Reshaping an antibody interface against an archaeal TGS domain

A site that sets charged side chains beside nonpolar ones poses a chemical problem: a binder must cover the oily parts while offering partners to any charges and backbone groups it takes away from water. Here the site lies on a TGS domain protein from unclassified Candidatus Bathyarchaeota, and the binder is an antibody Fv. Nothing is measured at the bench; every structure and outcome comes from a computer prediction.

Target sequence: MFKILNMIRVYTKEPGEREPSSKPFILRKDTTIMDLARQIHSDFYENFSYAKVWSKRLPFSPQKVGPAFILEDGDVVEIHTK

Starting antibody: VH: QVQLTESGPGLVAPSQSLSITCTVSGFSLTDYSVHWVRQPPGKGLEWLVVIYVTGITHYNSALKSRLSISKDNSKSQVFLKMNSLQTDDTAMYYCARNNPMDYWGQGTTLTVSS VL: DIELTQSPATLSVTPGDSVSLSCRASQSVLNSLHWYQQKSHESPRLLIKYVAQSLSGIPSRFSGSGSGTDFTLSINSVETEDFGMYFCQQNYNFTLTFGGGTKLEIK

HC and LC mark the antibody's heavy and light chains, each numbered sequentially; residues without either label are the target's. At the start, HC loops gather around Lys29 and Asp30, with HC Asp31 forming a salt bridge to Lys29, while LC loops cover much of the stretch from Leu58 to Phe69. Each design makes its swaps on the running best.

With arginine in place of HC Tyr52 and glutamine in place of LC Asn31, predicted binding is stronger than for the starting antibody. The tyrosine rests against Asp30 and Ile70, whereas the arginine forms salt bridges with Asp30 and Asp35 and hydrogen-bonds to the Asp30 backbone. LC position 31 only grazes the target either way. The pose shifts, giving up HC contacts with Lys29 and bringing LC Phe94 against Met34. Charge pairing is the likely benefit, though the swaps are not separated. Both carry forward.

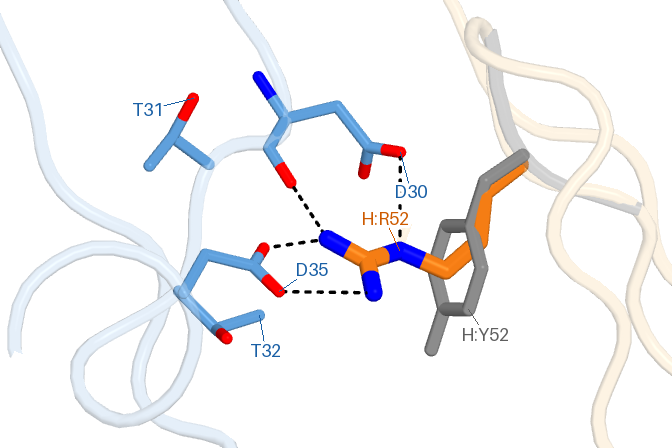
Arginine (orange) in place of HC Tyr52 (gray, overlaid on the new pose), with target Asp30, Thr32 and Asp35 in blue. In every panel, a dashed line is a polar contact in that particular model; only those that persist from model to model count as bonds in the text.

After asparagine goes in place of HC Ser33 and valine in place of HC Asn99, the computed affinity is lower. HC position 33 stays marginal, and the valine loses a faint contact with Ile70. In a shifted pose, the salt bridge to Lys29 returns, but HC Val53 loses its backbone hydrogen bond to Asp30 and LC Leu30 leaves Lys64 and Val65. Neither swap is kept.

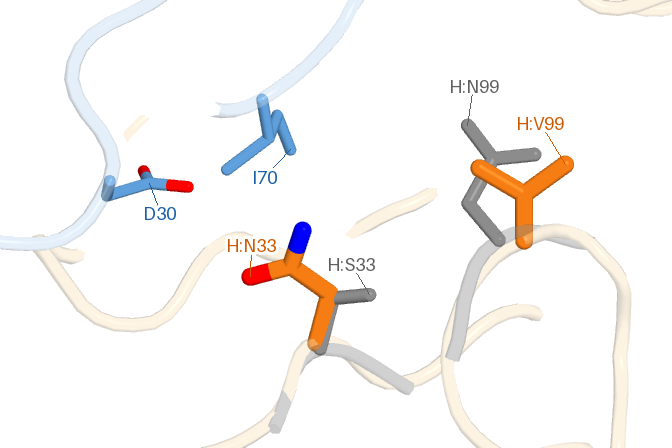
Asparagine in place of HC Ser33 and valine in place of HC Asn99, near Asp30 and Ile70.

For the design with isoleucine in place of HC Thr54 and aspartate in place of LC Asn93, predicted affinity holds steady. Old and new residues alike only brush the target, at Arg28 and around Ala68 respectively, so their chemistry probably has little to act on. The running best is unchanged.

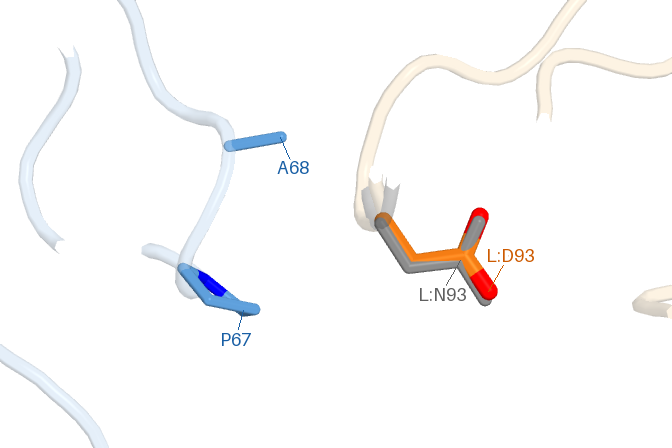
Aspartate in place of LC Asn93, beside Pro67 and Ala68.

With leucine in place of HC Thr30, modelled binding is about the same as for the running best. Either side chain just skims Asn6. HC Asp31 regains its salt bridge to Lys29 and LC Gln53 meets Pro59, without a net benefit, and the threonine stays.

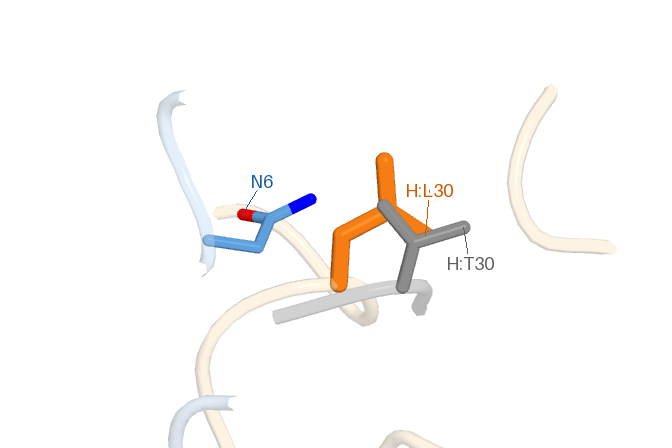
Leucine in place of HC Thr30, near Asn6.

After tyrosine goes in place of HC Thr54 and methionine in place of LC Leu30, the predicted affinity is higher. Where threonine hardly reaches Arg28, the ring lies against Arg28, Lys29 and Asp30. Long charged side chains have hydrocarbon stems that a ring can cover, which may explain why the earlier, smaller isoleucine brought no evident gain. The methionine keeps contact with Lys64 and trades Val65 for Tyr50, while LC Tyr92 picks up Val65 as the pose moves. Both swaps join the running best.

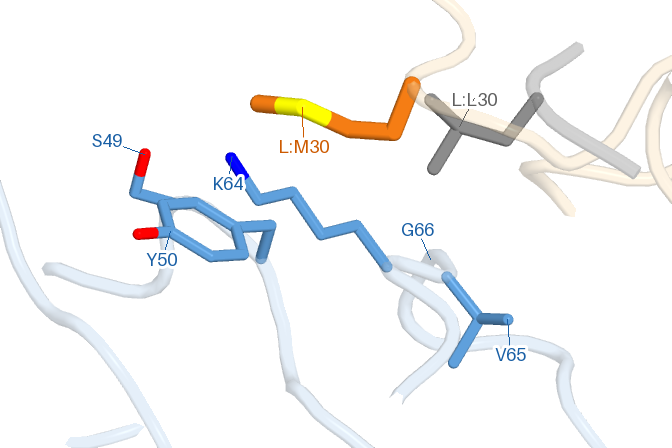
Methionine in place of LC Leu30, among target Tyr50, Lys64 and Val65.

For the design with isoleucine in place of HC Val53, computed affinity improves. The valine sits against Asp30, and the isoleucine, one carbon larger, also reaches Lys29. This swap is made alone, so the gain belongs to it, plausibly through a snugger fit. It is kept.

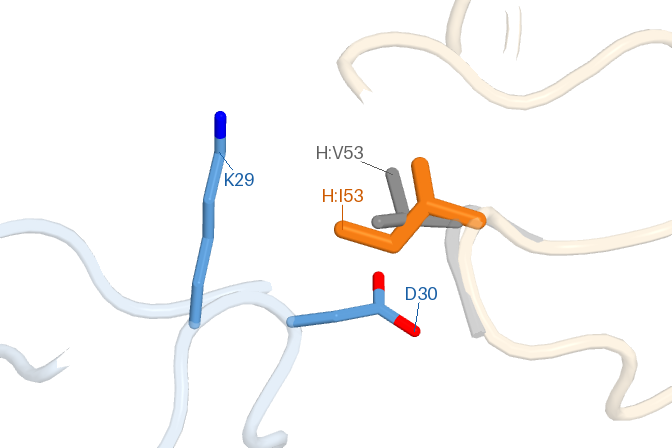
Isoleucine in place of HC Val53, next to Lys29 and Asp30.

With valine in place of HC Pro100, leucine in place of LC Ala52 and phenylalanine in place of LC Tyr92, predicted binding is stronger than for the running best. The leucine reaches Phe60, a nonpolar partner with which alanine makes no lasting contact. The phenylalanine gives up tyrosine's hydrogen bond to the Ser49 backbone, but still covers Val65, Gly66 and Pro67 and bonds backbone to backbone with Ala68. HC position 100 stays clear of the target. The new Phe60 contact is a reasonable explanation, but the credit cannot be divided, and all three swaps carry forward.

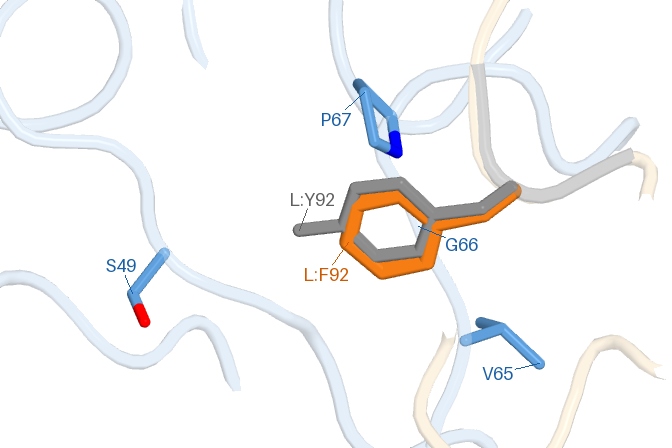
Phenylalanine in place of LC Tyr92, with Ser49, Val65, Gly66 and Pro67.

After tyrosine goes in place of HC Arg52, threonine in place of HC Tyr54 and tyrosine in place of LC Phe92, the modelled affinity is much lower. These reversions restore hydrogen bonds from HC Thr54 to Asp30 and from LC Tyr92 to Ser49, but remove the salt bridge to Asp30 and the ring against Arg28. The recovered bonds apparently cannot repay those losses, and the design is dropped.

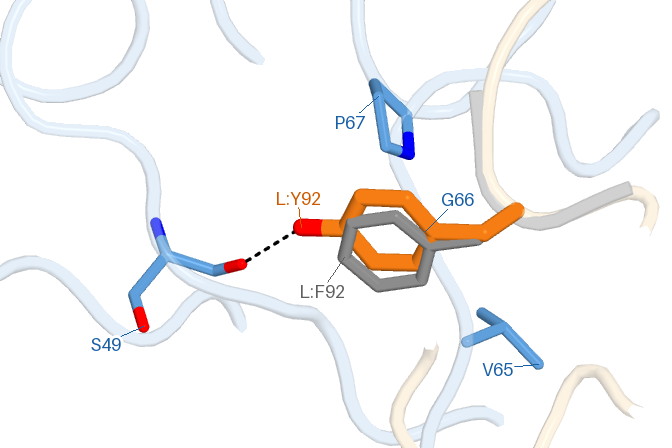
Tyrosine in place of LC Phe92, with Ser49, Val65, Gly66 and Pro67.

For the design with tyrosine in place of HC Arg52 and tyrosine in place of LC Asn93, predicted affinity declines steeply. No reliable pose emerges, so new contacts cannot be read. Losing the arginine's hold on Asp30 is again a suspect, although a bulky ring near Pro67 and Ala68 could also interfere. The running best stands.

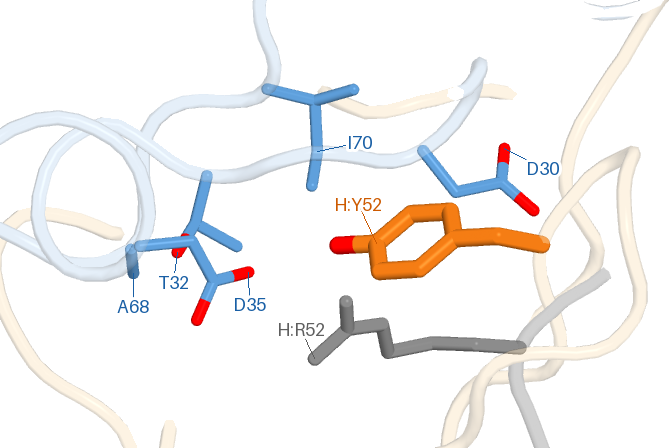
Tyrosine in place of HC Arg52, with Asp30, Asp35 and Ile70.

With tyrosines in place of HC Asp31 and HC Ile53, and asparagine in place of LC Tyr50, computed binding is far weaker than for the running best. The original residues pair with Lys29, rest on Asp30, and cover Val65 and Phe69, respectively. The new design cannot be placed with confidence, so no one swap can be blamed, and none is kept.

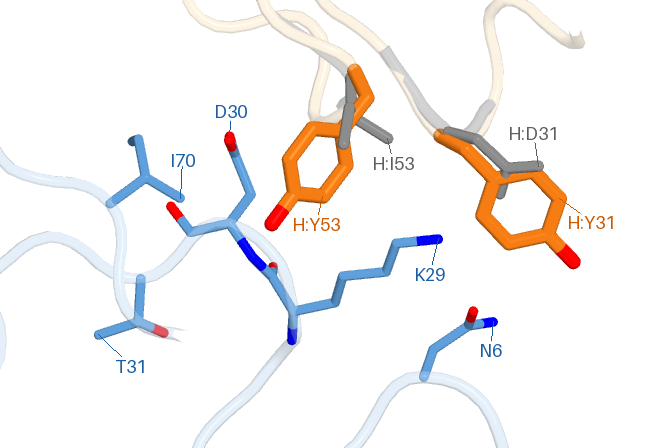
Tyrosines in place of HC Asp31 and HC Ile53, overlaid on the earlier pose near Lys29 and Asp30.

After isoleucine goes in place of HC Arg52 and arginine in place of HC Ile53, the predicted affinity is much lower. The pose is too uncertain to interpret. This exchange preserves the loop's net charge, suggesting that the exact placement of charge and bulk beside Asp30 matters. The original order stays.

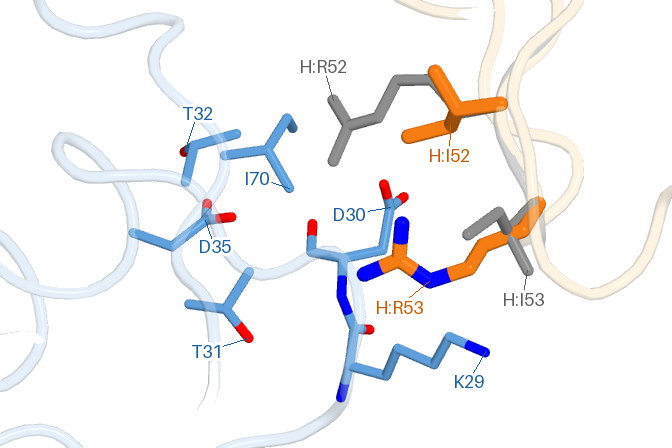
Isoleucine in place of HC Arg52 and arginine in place of HC Ile53, overlaid on the earlier pose near Asp30 and Asp35.

For the design with tyrosine in place of HC Ile53 and arginine in place of LC Ser32, modelled affinity falls sharply, again without a trustworthy pose. A ring may be too large where isoleucine fits against Asp30. Equally, the small serine skirts Lys64, Val65 and Gly66, where arginine could crowd the loop or repel the lysine. Both swaps are set aside.

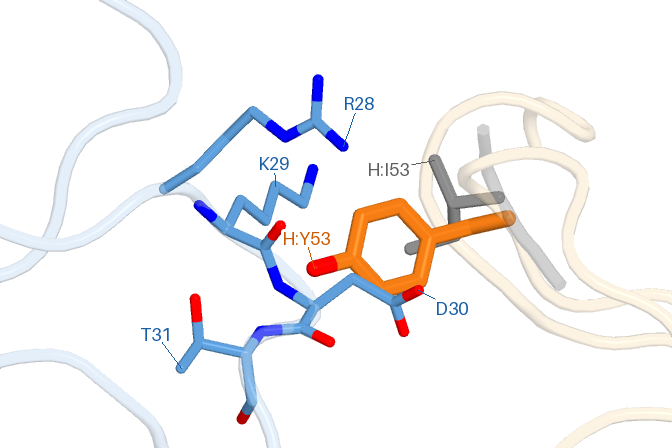
Tyrosine in place of HC Ile53, overlaid on the earlier pose near Arg28, Lys29 and Asp30.

With phenylalanine in place of HC Tyr54, leucine in place of LC Gln31 and histidine in place of LC Tyr50, predicted binding is weaker than for the running best. The phenylalanine keeps tyrosine's contacts and adds Asn6, so the LC swaps look the likelier cause. In the running best, LC Gln31 by now hydrogen-bonds to the Lys64 backbone; leucine loses those bonds, lying against Phe60 and Gln63 instead. The histidine only grazes Gln63 and Phe69, where tyrosine covers Val65 and Phe69. Nothing carries forward.

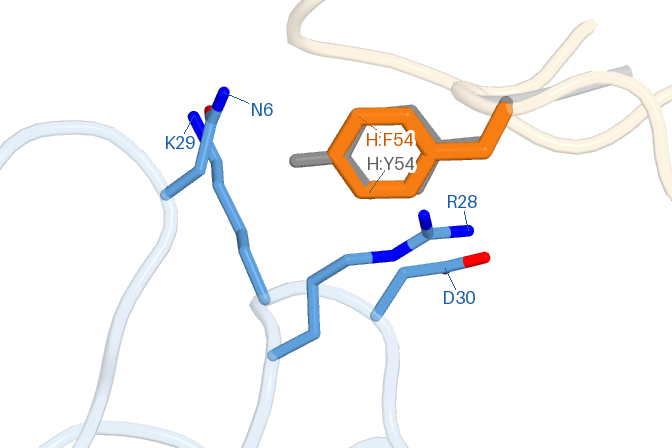
Phenylalanine in place of HC Tyr54, with Asn6, Arg28, Lys29 and Asp30.

After valine goes in place of HC Asn99 and glutamate in place of LC Met30, the computed affinity is lower. The glutamate touches target Tyr50 and Lys64 as methionine does, but forms no salt bridge, so it may pay for shedding water without compensation. The valine loses light contacts with Ala68 and Ile70, and LC Tyr50 slips off Val65. This valine also appears in an earlier setback, so either swap may be responsible. Neither is kept.

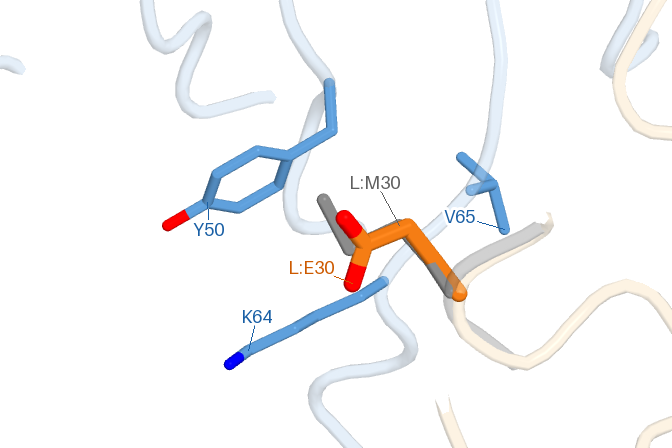
Glutamate in place of LC Met30, with target Tyr50, Lys64 and Val65.

For the design with glutamate in place of HC Thr30, alanine in place of LC Asn93 and isoleucine in place of LC Phe94, predicted affinity declines steeply. The first two positions remain peripheral. The phenylalanine spans Thr32, Pro67 and Ala68, while isoleucine retains only Ala68, making the lost ring the likeliest cause. LC Tyr50 also leaves Val65, and although HC Arg52 gains a salt bridge to Asp35, the design is discarded.

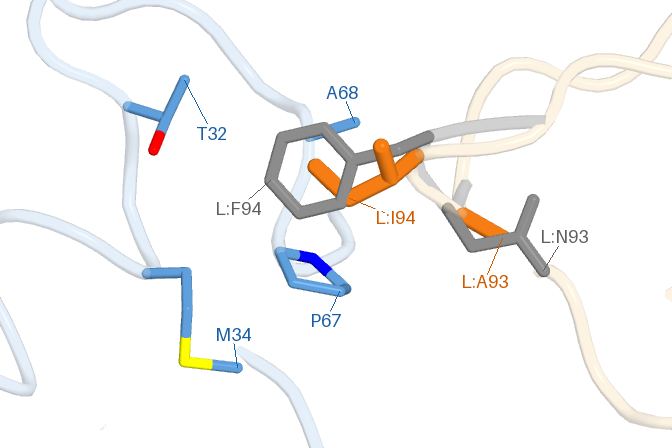
Isoleucine in place of LC Phe94 and alanine in place of LC Asn93, with Thr32, Pro67 and Ala68.

The best design overall carries HC Arg52, Ile53, Tyr54 and Val100, with LC Met30, Gln31, Leu52 and Phe92. Its interface is confidently modelled, and it is predicted to bind far more strongly than the starting antibody.

Final antibody: VH: QVQLTESGPGLVAPSQSLSITCTVSGFSLTDYSVHWVRQPPGKGLEWLVVIRIYGITHYNSALKSRLSISKDNSKSQVFLKMNSLQTDDTAMYYCARNNVMDYWGQGTTLTVSS VL: DIELTQSPATLSVTPGDSVSLSCRASQSVMQSLHWYQQKSHESPRLLIKYVLQSLSGIPSRFSGSGSGTDFTLSINSVETEDFGMYFCQQNFNFTLTFGGGTKLEIK

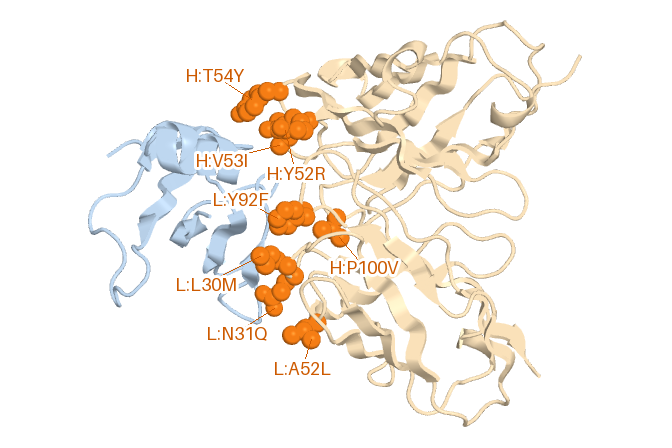
The final complex, with the target pale blue, the antibody pale orange and the swapped side chains as orange spheres.

On the charged side of this site, the predictions favor arginine at HC 52 to pair with Asp30, isoleucine at HC 53 to fit beside it, and an aromatic ring at HC 54 across Arg28, Lys29 and Asp30, with HC Asp31 meeting Lys29. On the other side, they favor rings at LC 50, 92 and 94 over the stretch from Val65 to Phe69, leucine at LC 52 against Phe60, methionine at LC 30 against target Tyr50 and Lys64, and glutamine at LC 31 bonding to the Lys64 backbone.

Most of these preferences are inferred from grouped swaps. With that caution, the predictions argue against removing or moving HC Arg52, putting tyrosine or arginine at HC 53 or valine at HC 99, shrinking the rings at LC 50 and 94, or placing a charge at LC 30 or 32. They favor well-placed charge pairs and close coverage over extra hydrogen bonds gained at their expense.